A nanobody against an Actinomycetes cold-shock protein

The starting design is a 119-residue nanobody set against a cold-shock protein from an Actinomycetes bacterium.

Target: MPQGTIKSYDTTSRSGVILDDQKRELAFDNDSFRHSGVRLFRIGQRVKYQLVGHAERAQVRDLTIVTL

Starting nanobody: QVKLQESGGGLVQPGGSLRLSCASSVPISDIYSMGWYRQAPGKQRELVAGITSDGDTKYADSVKGRFTISRDDAKNTVFLQMNSLTTEDTAVYYCNAYIFDIKLKGNYWGQGTQVTVSS

In silico complex, binder last:
Amino acid sequence: MPQGTIKSYDTTSRSGVILDDQKRELAFDNDSFRHSGVRLFRIGQRVKYQLVGHAERAQVRDLTIVTL
Amino acid sequence: QVKLQESGGGLVQPGGSLRLSCASSVPISDIYSMGWYRQAPGKQRELVAGITSDGDTKYADSVKGRFTISRDDAKNTVFLQMNSLTTEDTAVYYCNAYIFDIKLKGNYWGQGTQVTVSS
């Protein structure tokens, strides 16, 4: 399961950026986490997610916080 | 900075087979979504087949059962096996990678390889 770190999060748009372990930046939005029980993200939080879809329909899904 | 090189195109008789290859300048294990598109004269470019790093595949209805997309991370290559070719498969075939990284986000295309099915 892919993991990364929250680089940014905007509470108004409910969107942000994950920095993956190879320092690539992945955009996410409300659809990425609306069913995961997370109310908001903080910069620096460790997260796990799935990538789904093909080409420009590819998106981050099931985004949630990795608890220790 | 992603560079894609297609090979394996050519002239083939109807009912024949070809195998297209697409080599990448970066590890394909780092590319989530890759695929093959084609464009015949006077037509728009259309999806032929797609594959994700998780192995999920999709195909255009016109090629299902005849074409197979696959990936080999060790060879850093995506393949399109084309069987039972017809003249309607004649087109330039393009390899595609979709980059998810915000800095590079978008589609990256190879130069294309001509496939001609003719008796």

Numbering runs sequentially along each chain, without an antibody scheme. All structures here are computed, and every change in binding is a prediction rather than a measurement.

The nanobody sits across two parts of the target. On the strand from R24 to A27, CDR3 residues D101 and I102 hydrogen-bond to the backbone of the target's E25, K103 pairs with its carboxylate, and D30 of CDR1 lies against the target's R24. At the loop from G53 to A58, the target's H54 is surrounded by the binder's S33, T52, D56 and K58, while Y98 rests on the target's A55 and E56. In between, the binder's Y32 and F100 cover a patch around the target's L51. Each round mutates the best design so far, the parent.

The first round, G50Q in CDR2, is a large predicted loss for binding. The glycine only grazes the target's H54, and with glutamine there is no reliable model of the complex. Probably there is no room for a side chain so close to the histidine.

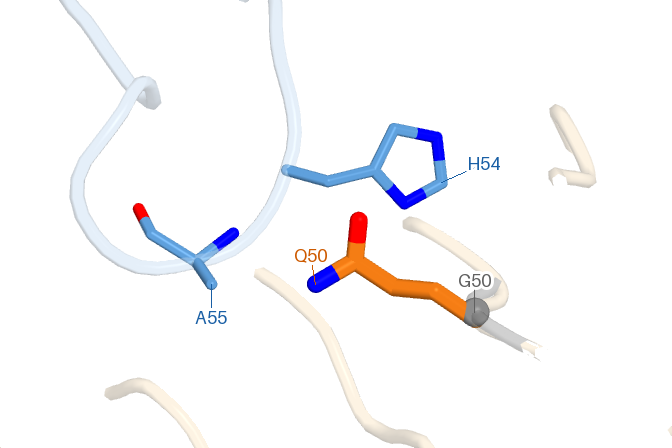
G50Q laid onto the parent's pose near target H54 and A55, with the old residue gray, the new one orange and the target's residues blue. Each close-up shows one of several predicted models, with close polar atoms joined by dashes; the description keeps to bonds found in a majority of the models.

In the K58E variant, predicted recognition of the target is better. Glutamate lies against the target's H54 as lysine did, and adds a salt bridge to the target's R57. Reversing a positive charge near an arginine is the likely benefit. K58E joins the parent.

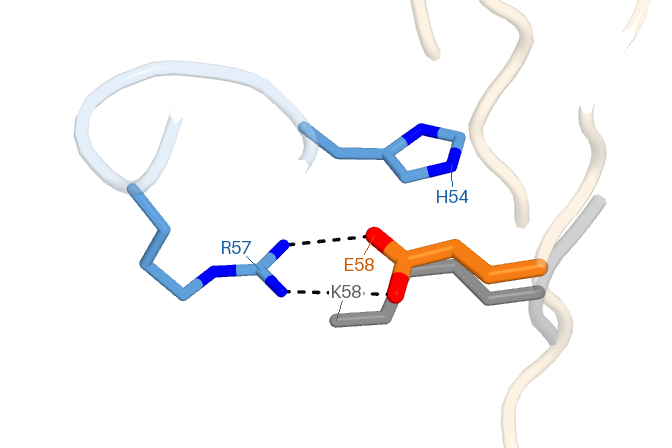
K58E with target H54 and R57.

In this model, I99G appears to leave the binder much worse at binding. This CDR3 isoleucine has no lasting contact with the target, yet the glycine variant finds no convincing pose. I suspect the side chain braces CDR3, and glycine lets the loop slacken.

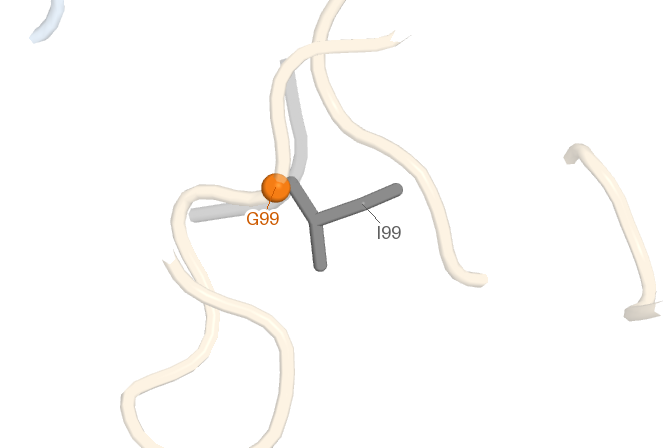
I99G, with no target residue close enough to be drawn.

For the I51Y variant, the computed strength of binding shrinks sharply. The isoleucine just brushes the target's H54, and the mutant cannot be placed with confidence. This position usually points into a nanobody's core, where a tyrosine could distort CDR2.

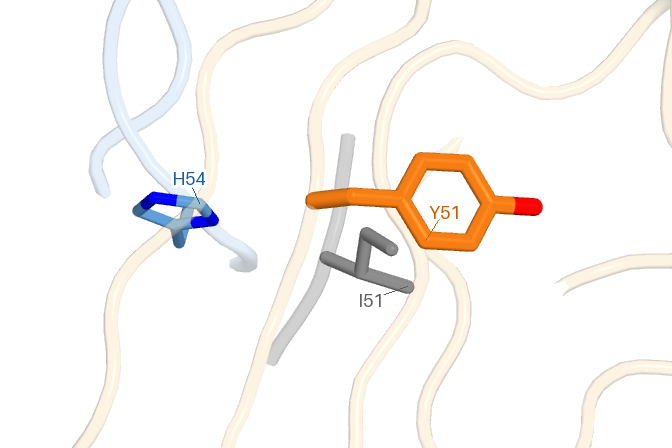
I51Y with target H54.

Set against the parent, G50R is predicted to be far worse. The glycine's slight touch on the target's H54 gives way to an unresolved complex. As with glutamine, crowding is plausible, and here a positive charge also comes near the target's R57.

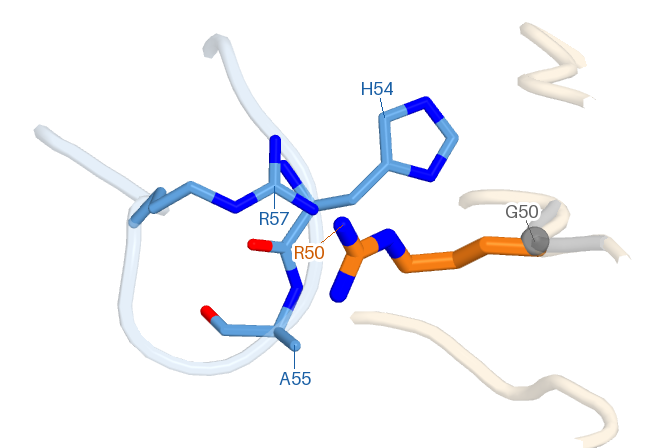
G50R laid onto the parent's pose, with target H54, A55 and R57.

N107D, in CDR3, is a heavy loss for modelled binding. The asparagine sits at the edge of contact with the target's E56, and the aspartate variant has no dependable pose. The two side chains are nearly the same shape, so repulsion between carboxylates is the natural suspect.

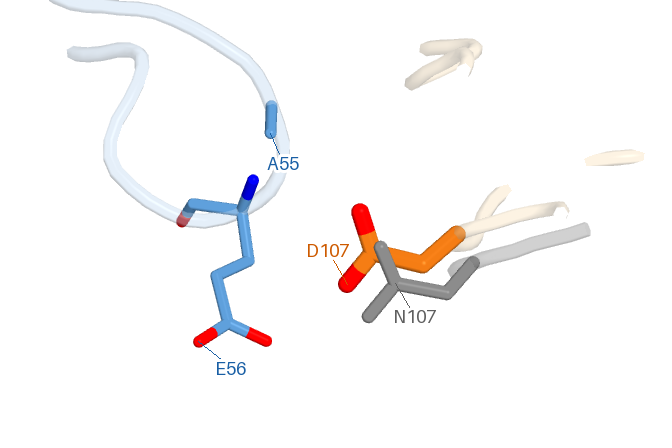
N107D with target A55 and E56.

In the D56Y variant, computed recognition is far poorer. The binder's aspartate hydrogen-bonds to the target's H54, whereas tyrosine yields no trustworthy arrangement. A short carboxylate is a good partner for a histidine, and a long aromatic ring probably cannot reproduce that geometry.

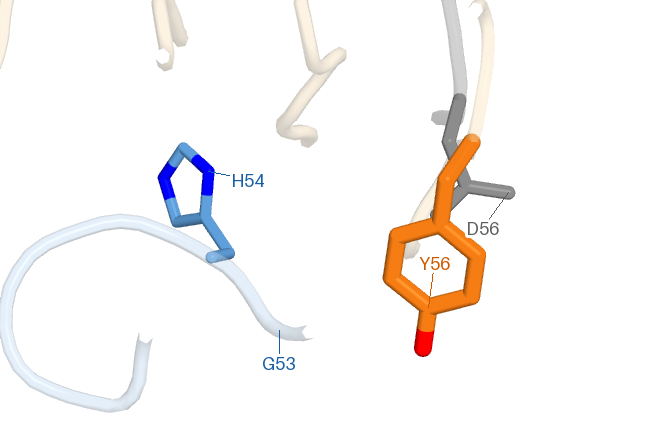
D56Y with target G53 and H54.

F100Y appears to leave the modelled binder no better or worse. Phenylalanine lies against the target's L26, L51, A58, Q59 and V60. Tyrosine keeps L26, L51 and A58 and hydrogen-bonds to the A58 backbone, but gives up Q59 and V60. The exchange seems to be even, and the parent keeps F100.

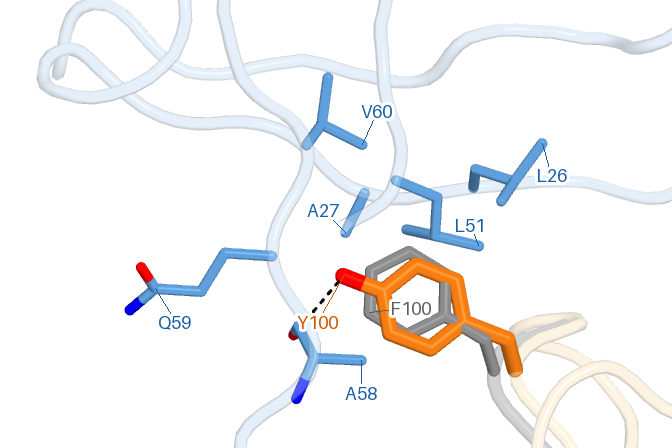
F100Y with target L26, A27, L51, A58, Q59 and V60.

With K103L, the predicted strength of binding falls. In this parent the lysine only skims the target's K23 and E25, and leucine makes no persistent contact. Even a loosely held lysine can attract E25, which may be why a hydrocarbon side chain does less well.

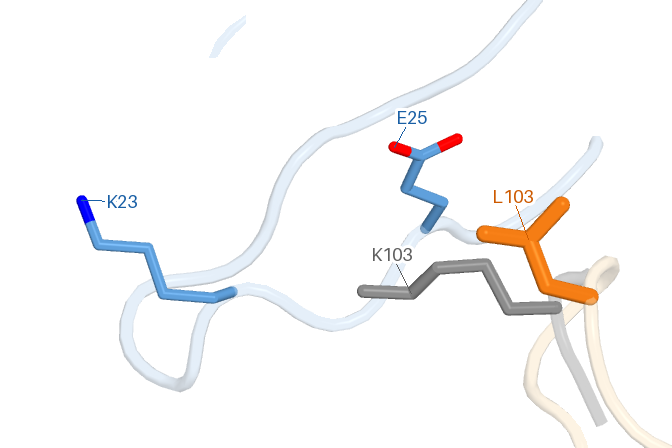
K103L with target K23 and E25.

Compared with the parent, G50F comes out far worse in the prediction. Where glycine lightly met the target's H54, phenylalanine leaves the complex without a credible pose. Neutral polar, charged and aromatic replacements have now fared alike, which points to size as the problem.

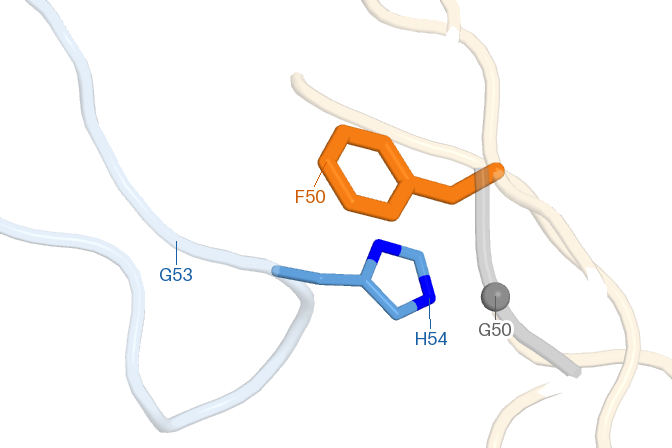
G50F with target G53 and H54.

S33P, in CDR1, is a large predicted loss. Serine rests on the target's H54 and hydrogen-bonds to the backbone of A55, while the proline variant has no settled placement. Proline cannot donate a hydrogen bond, and its ring may also bend the binder's backbone.

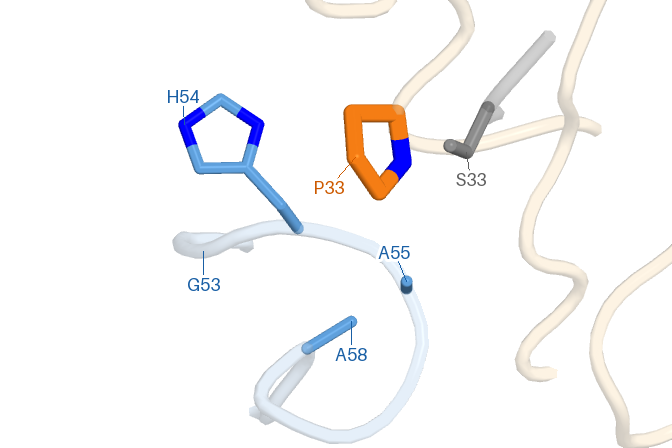
S33P with target G53, H54, A55 and A58.

In the S33V variant, modelled recognition is also far poorer. No reliable pose replaces the serine's contacts with the target's H54 and A55. Valine spares the backbone proline's constraint but likewise lacks a hydroxyl and adds bulk, so the site seems to need something small and polar.

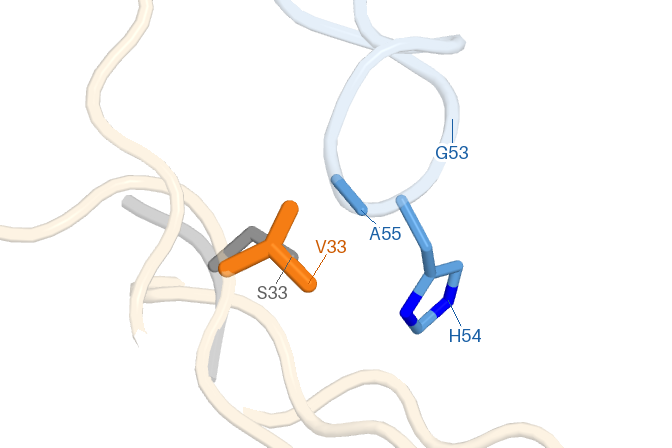
S33V laid onto the parent's pose, with target G53, H54 and A55.

In this model, Y98N leaves the binder much worse at binding. The tyrosine lies over the target's A55 and E56, and with asparagine the docking becomes uncertain. A short amide probably cannot replace the broad surface that the ring offers this loop.

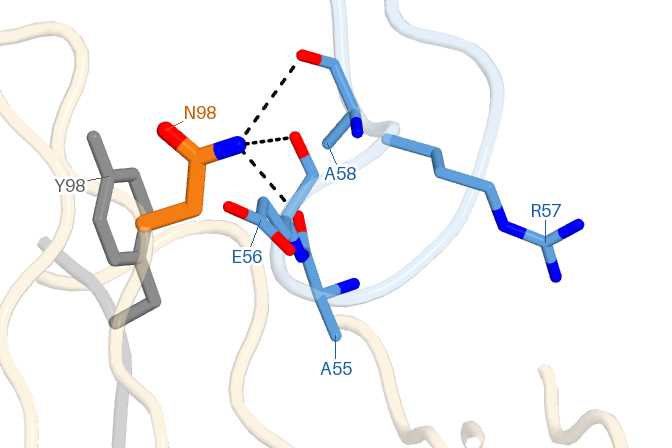
Y98N with target A55, E56, R57 and A58.

For Y32N, the computed strength of binding persists. Tyrosine hydrogen-bonds to the target's backbone at L51 and G53 and rests on L51 and A58, whereas asparagine merely brushes R24 and L51. Elsewhere, the binder's S33 loses its packing on H54, and its N107 gains a hydrogen bond to the target's E56. That bond may compensate, but the contacts do not fully explain the tolerance. Y32 stays.

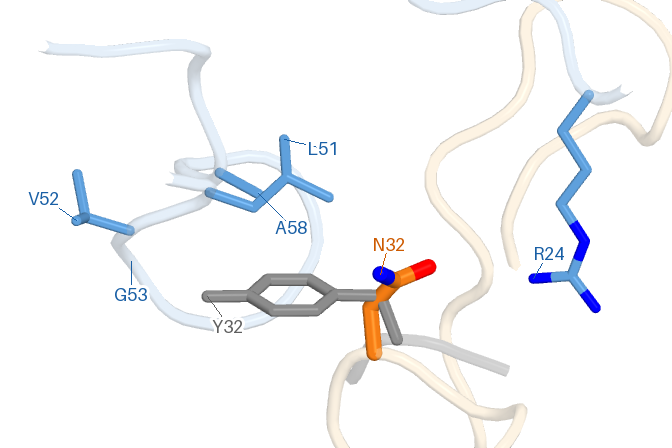
Y32N with target R24, L51, V52, G53 and A58.

Relative to the parent, F100V is predicted to bind better. Valine touches the target's R24 and L26, giving up the ring's reach to L51, A58, Q59 and V60. The binder also loses the backbone hydrogen bond from D30 to R24, the packing of S33 on H54 and the bond from D101 to the E25 backbone. These contacts do not explain the gain, though a beta-branched residue might suit the shape of CDR3. F100V is carried forward.

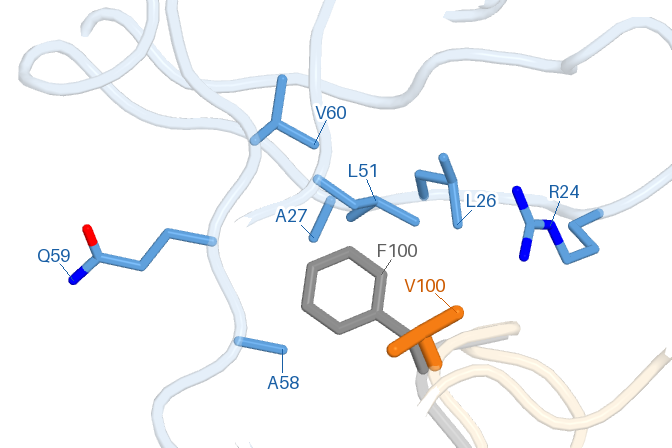
F100V with target R24, L26, A27, L51, A58, Q59 and V60.

D30W is a predicted gain for binding. In this parent the aspartate has no stable hold on the target. Tryptophan lies against the target's R24, makes a backbone hydrogen bond to it and also bonds to the backbone of Q22. The binder's D101 recovers its bond to the E25 backbone, while V100 lets go of R24. An indole is a good surface for an arginine to lie on and probably anchors this end of the interface. The parent takes W30.

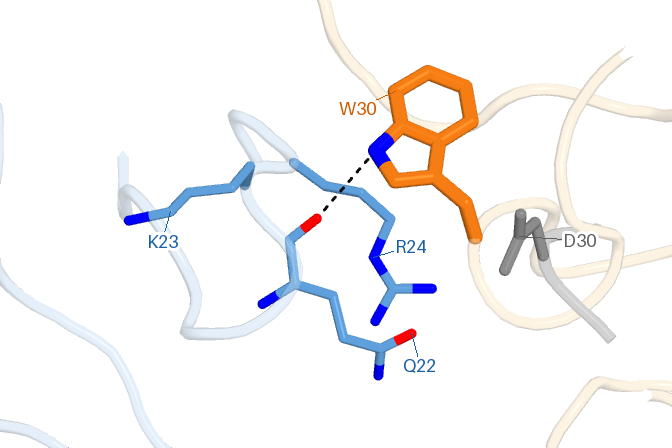
D30W with target Q22, K23 and R24.

In the T57V variant, modelled recognition is intact, with no clear gain. Threonine and the similarly shaped valine both only graze the target's H54, so the hydroxyl seems to matter little. T57 is retained.

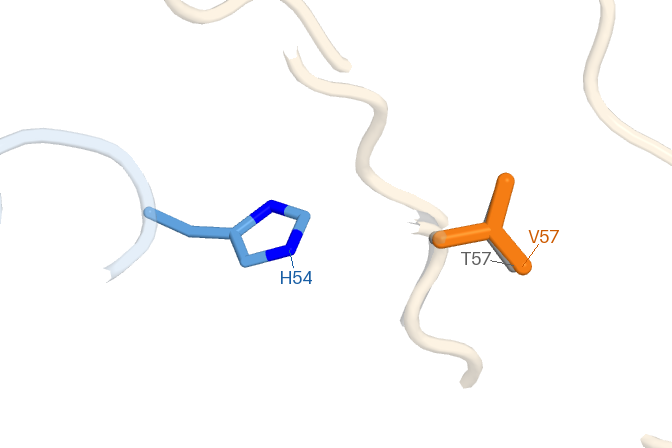
T57V with target H54.

The best design overall carries K58E, F100V and D30W. It is predicted to bind far better than the start, and its interface is modelled with confidence.

Final nanobody: QVKLQESGGGLVQPGGSLRLSCASSVPISWIYSMGWYRQAPGKQRELVAGITSDGDTEYADSVKGRFTISRDDAKNTVFLQMNSLTTEDTAVYYCNAYIVDIKLKGNYWGQGTQVTVSS

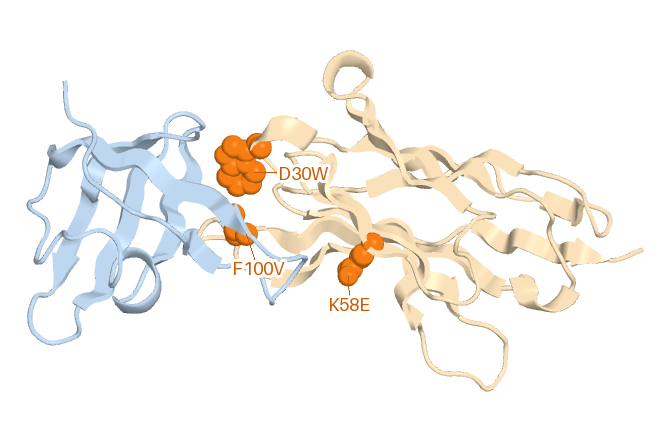
The final complex, with the target pale blue, the binder pale orange and the side chains that differ from the start as orange spheres.

Along the target's R24 to A27 strand, the predictions favor a large aromatic at binder position 30 against R24 and a compact hydrophobic residue at 100 against L26, where valine outdoes phenylalanine and tyrosine adds nothing. D101 and I102 hold the E25 backbone in the final model. Lysine is preferred to leucine at 103, where it bridges to E25 despite lying near the target's K7.

Around the target's H54 loop, the predictions favor a small hydroxyl at binder position 33, aspartate at 56 for the histidine, an acid at 58 for R57, and a tyrosine ring at 98 over A55 and E56. Positions 32 and 57 tolerate the replacements tried. The changes to avoid are added bulk at 50 or 51, proline or valine at 33, an acid at 107 beside the target's E56, and stripping the side chain from I99, which appears to matter without holding the target at all.